# Pairing with an exposed strand: a minibinder for a CFA20 domain

An exposed β-strand poses a chemical problem: its backbone is already satisfied by water, so a binder must replace those hydrogen bonds while accommodating the greasy and charged side chains around them. That was our problem with the CFA20 domain-containing protein from Coemansia.

The target sequence was: MLRHAHQSGIVTVLNSASSHPLQLWRVSAGAGGRVCVEDDEGGEVVDGPVVRIEGPRLAQTFVGCPRGADETLGIRHPFLVLVVKDIGHQFSVEAEIADTRGVVRRLRASNFEPEVRVEPGVARLPLRLDPGWNYLTFDLAQTTARAYGTGFAEARRVTVHASACLRLVLFADRVVPEDELPRELRLRGRAVAGGGTC

The starting minibinder, 83 residues long, was: MLSLEEIAEKIKKYLEEKYKTEVKVIPEKGDILSIEFKGVKLYIVAKDGDKIKPVGLFSVKLENKDKALDLYKEFKEKKLLEE

Computed backbone of the complex, before any changes:
Amino acid sequence: MLRHAHQSGIVTVLNSASSHPLQLWRVSAGAGGRVCVEDDEGGEVVDGPVVRIEGPRLAQTFVGCPRGADETLGIRHPFLVLVVKDIGHQFSVEAEIADTRGVVRRLRASNFEPEVRVEPGVARLPLRLDPGWNYLTFDLAQTTARAYGTGFAEARRVTVHASACLRLVLFADRVVPEDELPRELRLRGRAVAGGGTC
Amino acid sequence: MLSLEEIAEKIKKYLEEKYKTEVKVIPEKGDILSIEFKGVKLYIVAKDGDKIKPVGLFSVKLENKDKALDLYKEFKEKKLLEE
């Protein structure tokens, strides 16, 4: 998808305040699940609509980027960043990467994993979020090196399973303070246009 | 080998000496350290045998991200938790 394109210092794959925030994403909503764009309950520090991913069966309700099952992102930026709301339920984020030896690895962080657990094809990391909105940074290169002893070559896919809310999902080439973000990606001080698509 | 609590105490002493301020480092369940520093609380997944090594996952309340990102960048640049 992006392998051959110019990649700036930030590649945004989800901005919930954009006109089509799930355009790049496959959406699955199992029985009793839903994925929708809505105003943030509580109106915390987020200044726009959010993507809600919610369902009783975590494995059946998710959003995955890219949309096509046989497509890959080809993103060379190693920092995956999420602005994510803990809504009191289990949730996971997984990046599928290729390492420098060409091996595909799944790097999964979840709030239900009890400890770091590494298998040949998947590294599972515990994740702690405080109630409400959190800034999550996932250094895919550091995780790959620690888990497998190899370098990070590219991100192929990112998947978020219910339940959580998302404001922003992006890849960065370095750790980025907010004052270095493009203005449209800064999350404070912006008026919110209403609208949901549930 | 070293417990997560012993590792946390070493980090606490190091950071308090460097920054000349109180730092709370608390081993949480599941290979997670919480670090509280100047009113900012952040979570780092940190384990690799008997050494404290971040494994690349870091989180913080959104309202505190700028201060927390400065700390995280320092951890990576200075290798504060690695040899």

Every structure and effect here came from a computed assessment of the interface, and none was measured.

At the start, the binder's fourth strand paired with target Y135 and T137, with its second helix lying alongside. We'll compare each variant with its parent, the best design up to that point.

## 1. F58->Y + V60->F + Y72->I

The prediction flagged F58->Y + V60->F + Y72->I as raising affinity. Both fourth-strand positions kept their backbone pairing, while Y58 added packing on target T137 and a hydrogen bond to target Q142, and F60 settled against target Y135. In the helix, I72 touched target V175 as tyrosine had. The new side-chain contacts plausibly reinforced the pairing, though no replacement was tested alone. This variant became the parent.

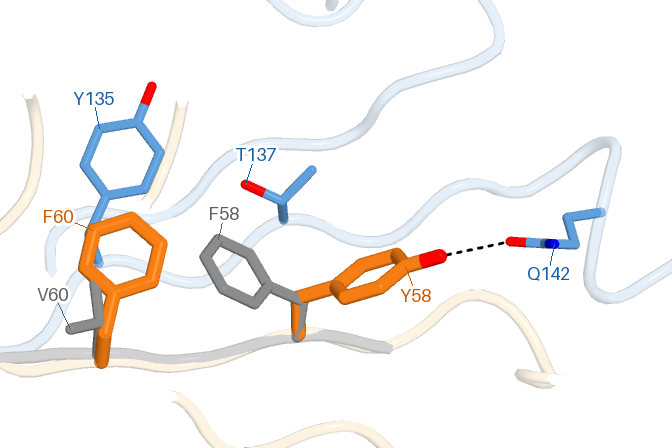
F58->Y and V60->F beside target Y135, T137 and Q142, with old side chains gray, new ones orange and target residues blue. Dashes in these pictures mark polar contacts in a single prediction; the text goes by what most predictions agree on, which may be fewer bonds.

## 2. L57->P + Y58->S + F60->G

With L57->P + Y58->S + F60->G, the binder was predicted to grip far worse. Backbone pairing survived, but the side-chain contacts at 58 and 60 vanished, and P57 no longer reached target L125. Proline and glycine are also poor strand formers, which may have added to the cost.

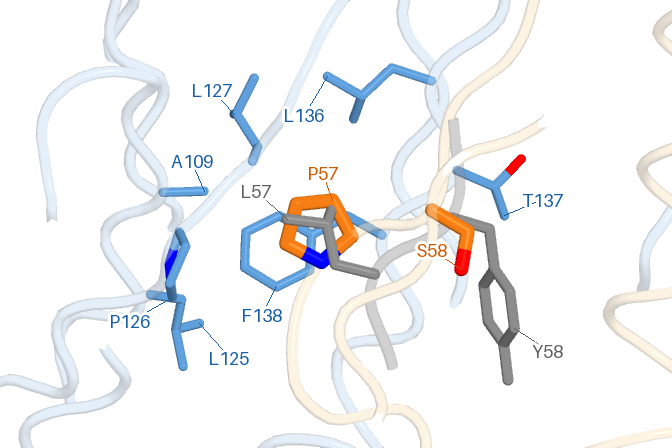
L57->P and Y58->S near target A109, L125, L127, T137 and F138.

## 3. G30->I + K53->E + S59->Q

For G30->I + K53->E + S59->Q, the predicted outcome was a large loss of affinity. In the loops, I30 met target E115 and E53 gained a salt bridge to target R146. But Q59 gave up serine's hydrogen bond to the target R128 backbone, pressing instead against target L127 through L129 and bonding to target N134. Perhaps this strand position had little room to spare.

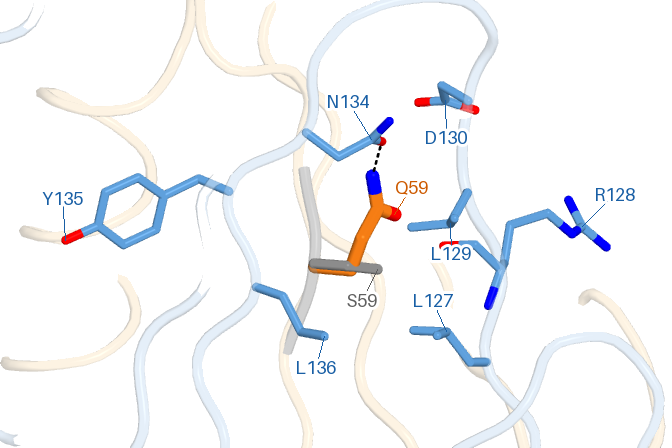
S59->Q among target L127, R128, L129 and N134.

## 4. Y43->Q + L69->F

Y43->Q + L69->F was modelled as a much worse binder. On the third strand, Y43 had lain against target R128 and D130, hydrogen-bonding to the latter, whereas glutamine hardly reached either. In the helix, F69 kept target Y135 but shifted from target V175 toward P177 and E178. Either change could have been costly.

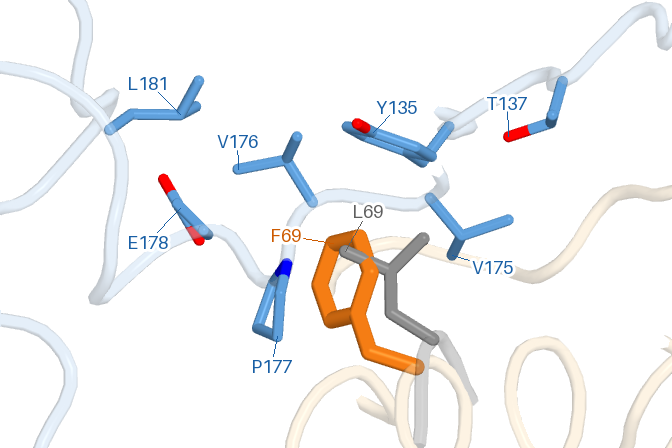
L69->F near target Y135, V175, P177 and E178.

## 5. Y58->F + L69->F + I72->M

Computed affinity went down with Y58->F + L69->F + I72->M. Without its hydroxyl, residue 58 lost the bond to target Q142, and its packing on target T137 went too. M72 still touched target V175. As in the previous F69 variant, binder K65 came away from target Y135, suggesting that the ring disturbed the helix's fit.

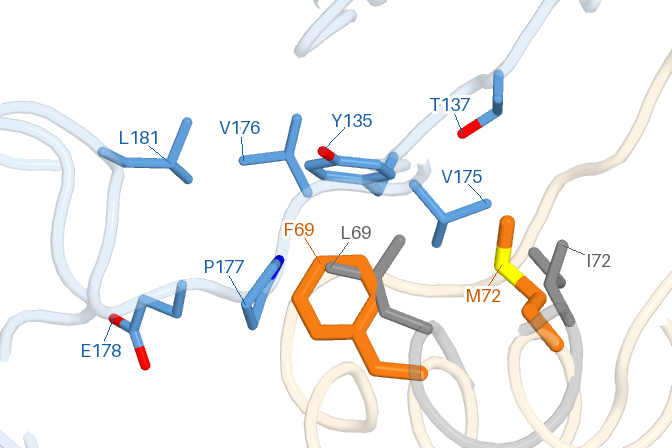
L69->F and I72->M facing target Y135, V175 and V176.

## 6. F60->N + K61->D + E82->S

With F60->N + K61->D + E82->S, the expected grip was far weaker, and no reliable pose emerged. In the parent, these positions had covered target Y135, touched target D130 and formed a salt bridge with target R146, respectively. Losing the ring, or setting an acid beside target D130, could have hurt, but we can only infer that.

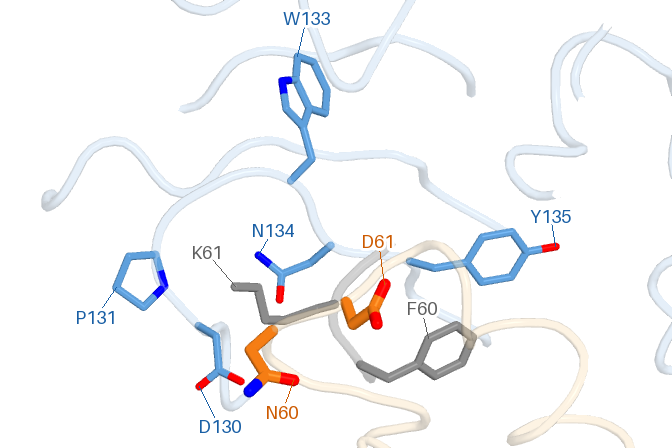
F60->N and K61->D laid onto the parent's pose, near target D130 and Y135.

## 7. Y43->A + V55->I + L62->D

The prediction for Y43->A + V55->I + L62->D was a large loss of affinity, with the binder's placement uncertain. At the start of the second helix, L62 had occupied a pocket lined by target V45, V83, W133, Y135 and L187. Burying a carboxylate there would probably be expensive, although this variant also removed the Y43 ring and enlarged loop residue 55.

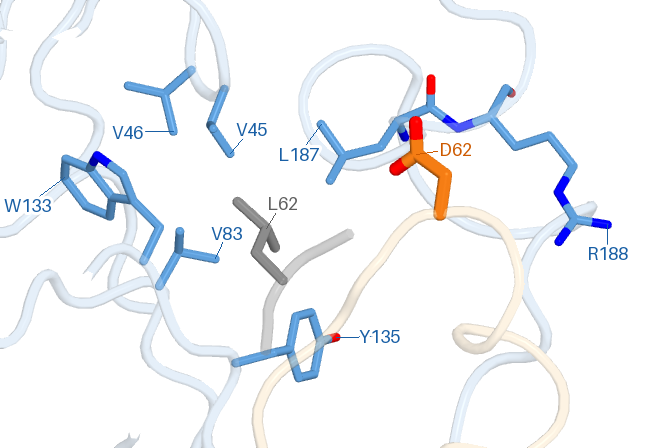
L62->D laid onto the parent's pose, among target V45, V83, W133, Y135 and L187.

## 8. E28->T + K47->V + E63->M

E28->T + K47->V + E63->M was probably a neutral change, by the prediction. On the first strand, T28 lost the salt bridge to target R128. V47 touched target V116 as lysine had, and M63 gave up only a glancing contact with target W133. That salt bridge seemed dispensable, and the parent stayed.

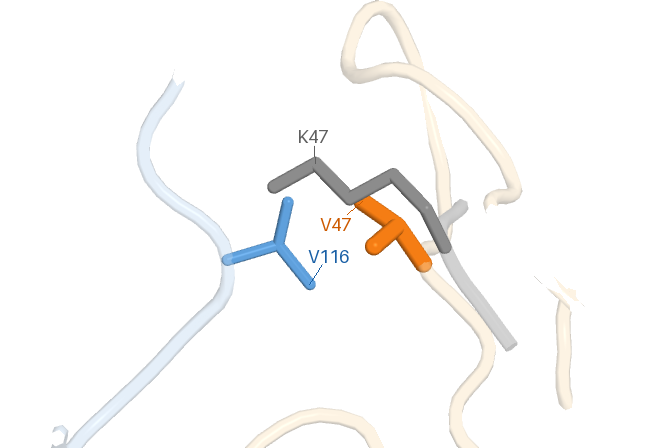
K47->V beside target V116.

## 9. Y58->N + L62->Q + K73->Q

Y58->N + L62->Q + K73->Q sent predicted affinity sharply down and left no trustworthy pose. The parent had used Y58 against target T137 and Q142, L62 in the pocket, and K73 against target V175. Even an uncharged polar group may have suited the pocket poorly, though the other replacements could share the blame.

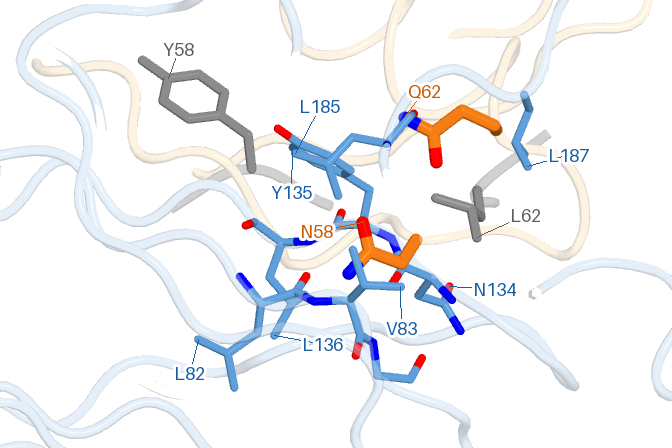
L62->Q and Y58->N laid onto the parent's pose, with target V83, Y135 and L187.

## 10. V55->I + I72->F + E82->L

With V55->I + I72->F + E82->L, the modelled binder held the target less well. I55 added contact with target V116 and F72 with target T137, while L82, near the binder's end, lost the salt bridge to target R146. Extra hydrophobic contact apparently did not guarantee a better fit.

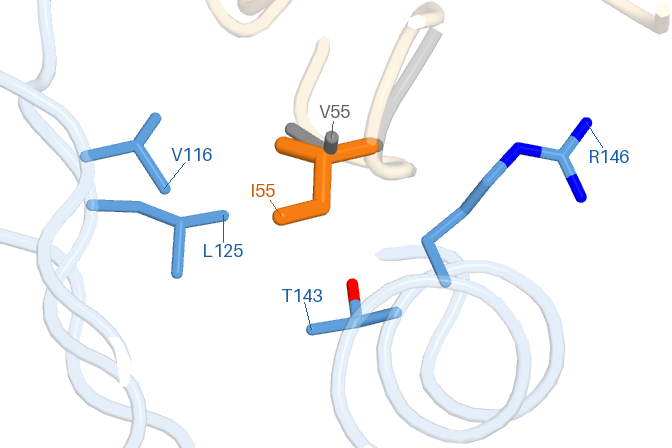
V55->I among target V116, L125, T143 and R146.

## 11. K53->R + K61->R

For K53->R + K61->R, the predicted outcome was essentially unchanged affinity. R53 rested against target R146, as lysine had. R61 gained a salt bridge to target E44 and hydrogen bonds to the backbone of target P131 and W133, which may only have repaid the cost of shedding water. The parent was kept.

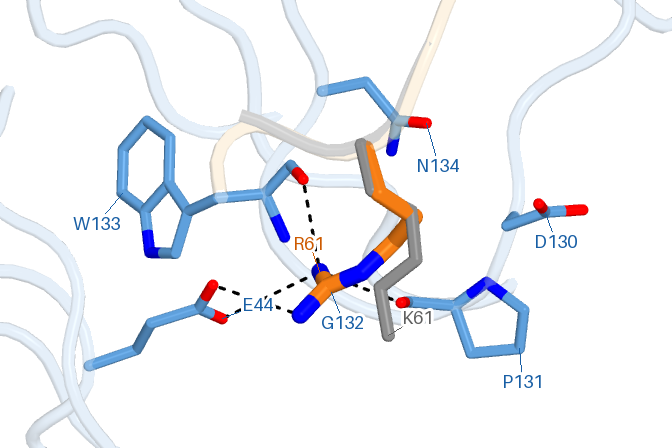
K61->R near target E44, D130, P131 and W133.

## 12. K53->R + D70->A

K53->R + D70->A was predicted to be a better binder. R53 stayed against target R146 despite their like charges, and helix position 70 made no lasting target contact before or after. Binder K61 regained a hydrogen bond to the target P131 backbone, but the contacts did not clearly explain the gain. Both replacements passed into the new parent.

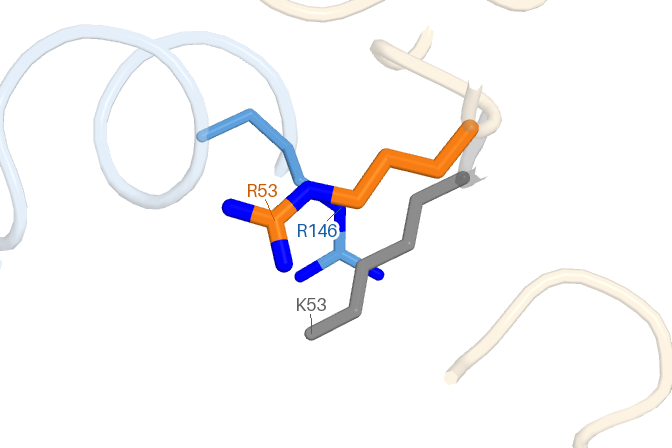
K53->R beside target R146.

## 13. V55->Q + F60->P

The prediction flagged V55->Q + F60->P as lowering affinity. Q55 kept target L125 and T143 but lost target R146. P60 still paired with target Y135, yet proline has neither an aromatic ring nor a backbone NH. Binder I72 and K73 both left target V175, suggesting that the helix had shifted.

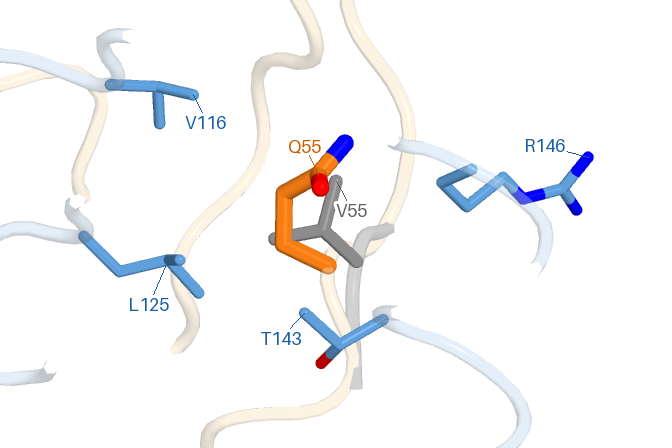
V55->Q near target L125, T143 and R146.

## 14. L69->F + E82->D

With L69->F + E82->D, the computed grip weakened. F69 touched target Y135, V175 and P177 just as leucine had, and D82 made a salt bridge to target R146, which this parent's glutamate only grazed. Binder K73, however, lost target V175. Again the ring may have displaced a neighbor, though it was never tested alone.

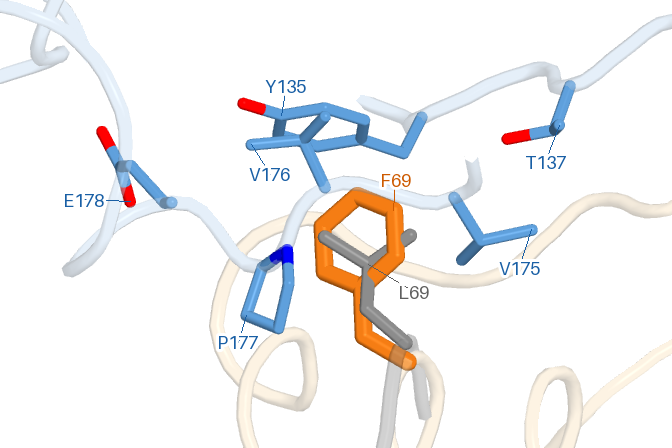
L69->F against target Y135, V175 and P177.

## 15. L62->F + K73->R

L62->F + K73->R brought no real change in predicted affinity. F62 kept leucine's pocket contacts and added target V46, while R73 lay on target V175 and P177 like lysine. The pocket seemed to accept a larger hydrophobe without rewarding it, and the parent stayed.

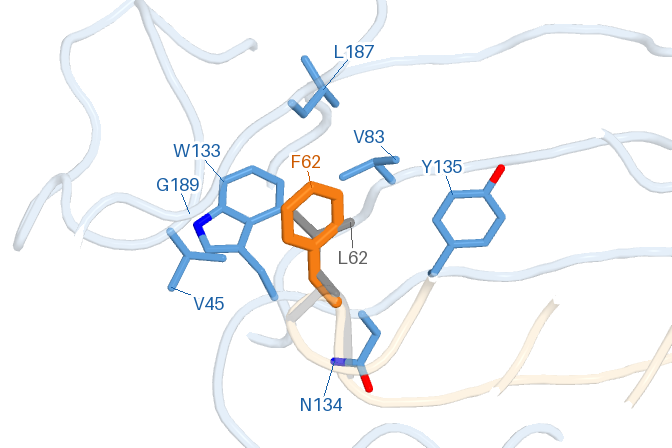
L62->F among target V45, V83, W133, Y135 and L187.

## 16. S59->K + K73->W + K76->F

S59->K + K73->W + K76->F was expected to bind far worse. K59 formed a salt bridge with target D130 but, like glutamine earlier, lost the bond to the target R128 backbone. W73 moved onto target L185. F76 lost all of lysine's contacts, including a salt bridge to target D139 and a hydrogen bond to target Q142. Both strand and helix plausibly suffered.

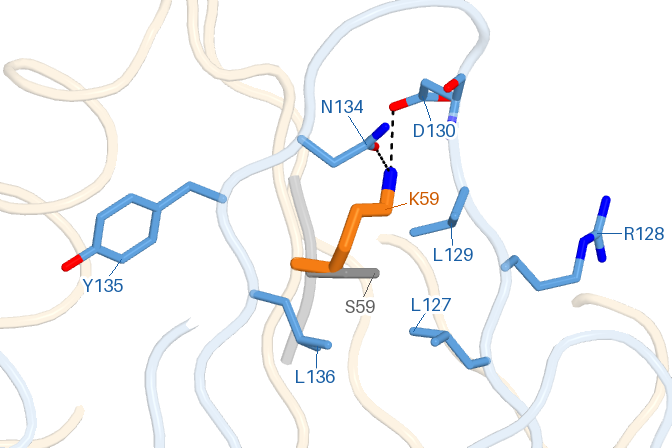
S59->K near target L127, R128, D130 and N134.

## 17. L57->Q + E63->S + K76->A

Computed affinity fell steeply with L57->Q + E63->S + K76->A. L57 had nestled among target A109, L125, L127, L136 and F138; glutamine kept only the last and bonded to the target P126 backbone. S63 touched target R190, while A76 retained only target F79. Lost hydrophobic burial and the missing lysine were both likely contributors.

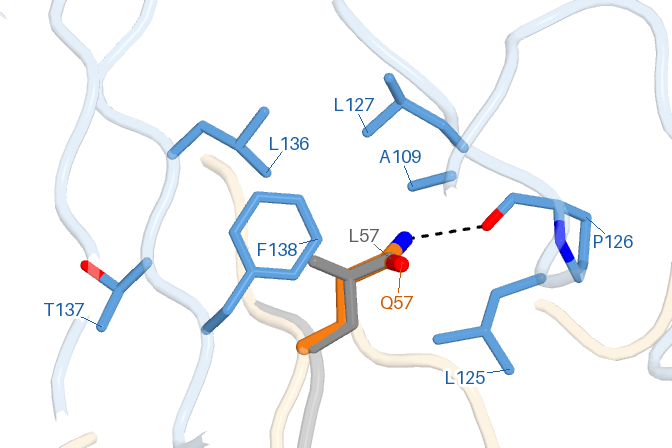
L57->Q among target A109, L125, P126, L127, L136 and F138.

## What this target wanted

The best design was variant 12, carrying K53->R + F58->Y + V60->F + D70->A + Y72->I. It was predicted to bind far better than the start, with a confidently modelled interface.

Its sequence was: MLSLEEIAEKIKKYLEEKYKTEVKVIPEKGDILSIEFKGVKLYIVAKDGDKIRPVGLYSFKLENKDKALALIKEFKEKKLLEE

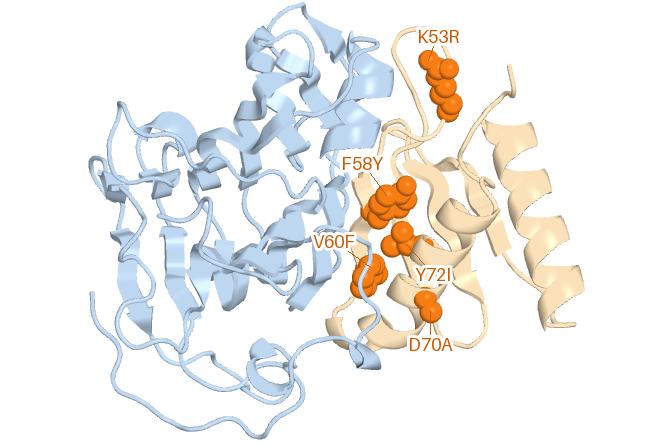
The final complex, with the target pale blue, the binder pale orange and side chains that differ from the start as orange spheres.

So what should we take away, remembering that replacements always came in groups? The predictions favored a paired strand held by two hydrophobic anchors: leucine at binder position 57, and leucine or phenylalanine at 62. Between them, they favored tyrosine at 58 reaching target Q142, a small serine at 59, and an aromatic ring at 60 over target Y135. Around that core, the better designs kept Y43, V55, L69 and a lysine at 76 facing target D139.

The predictions went against variants with polar anchors, proline or glycine within positions 57 to 60, long side chains at 59, or phenylalanine at 69. Extra salt bridges at the rim did not rescue those variants.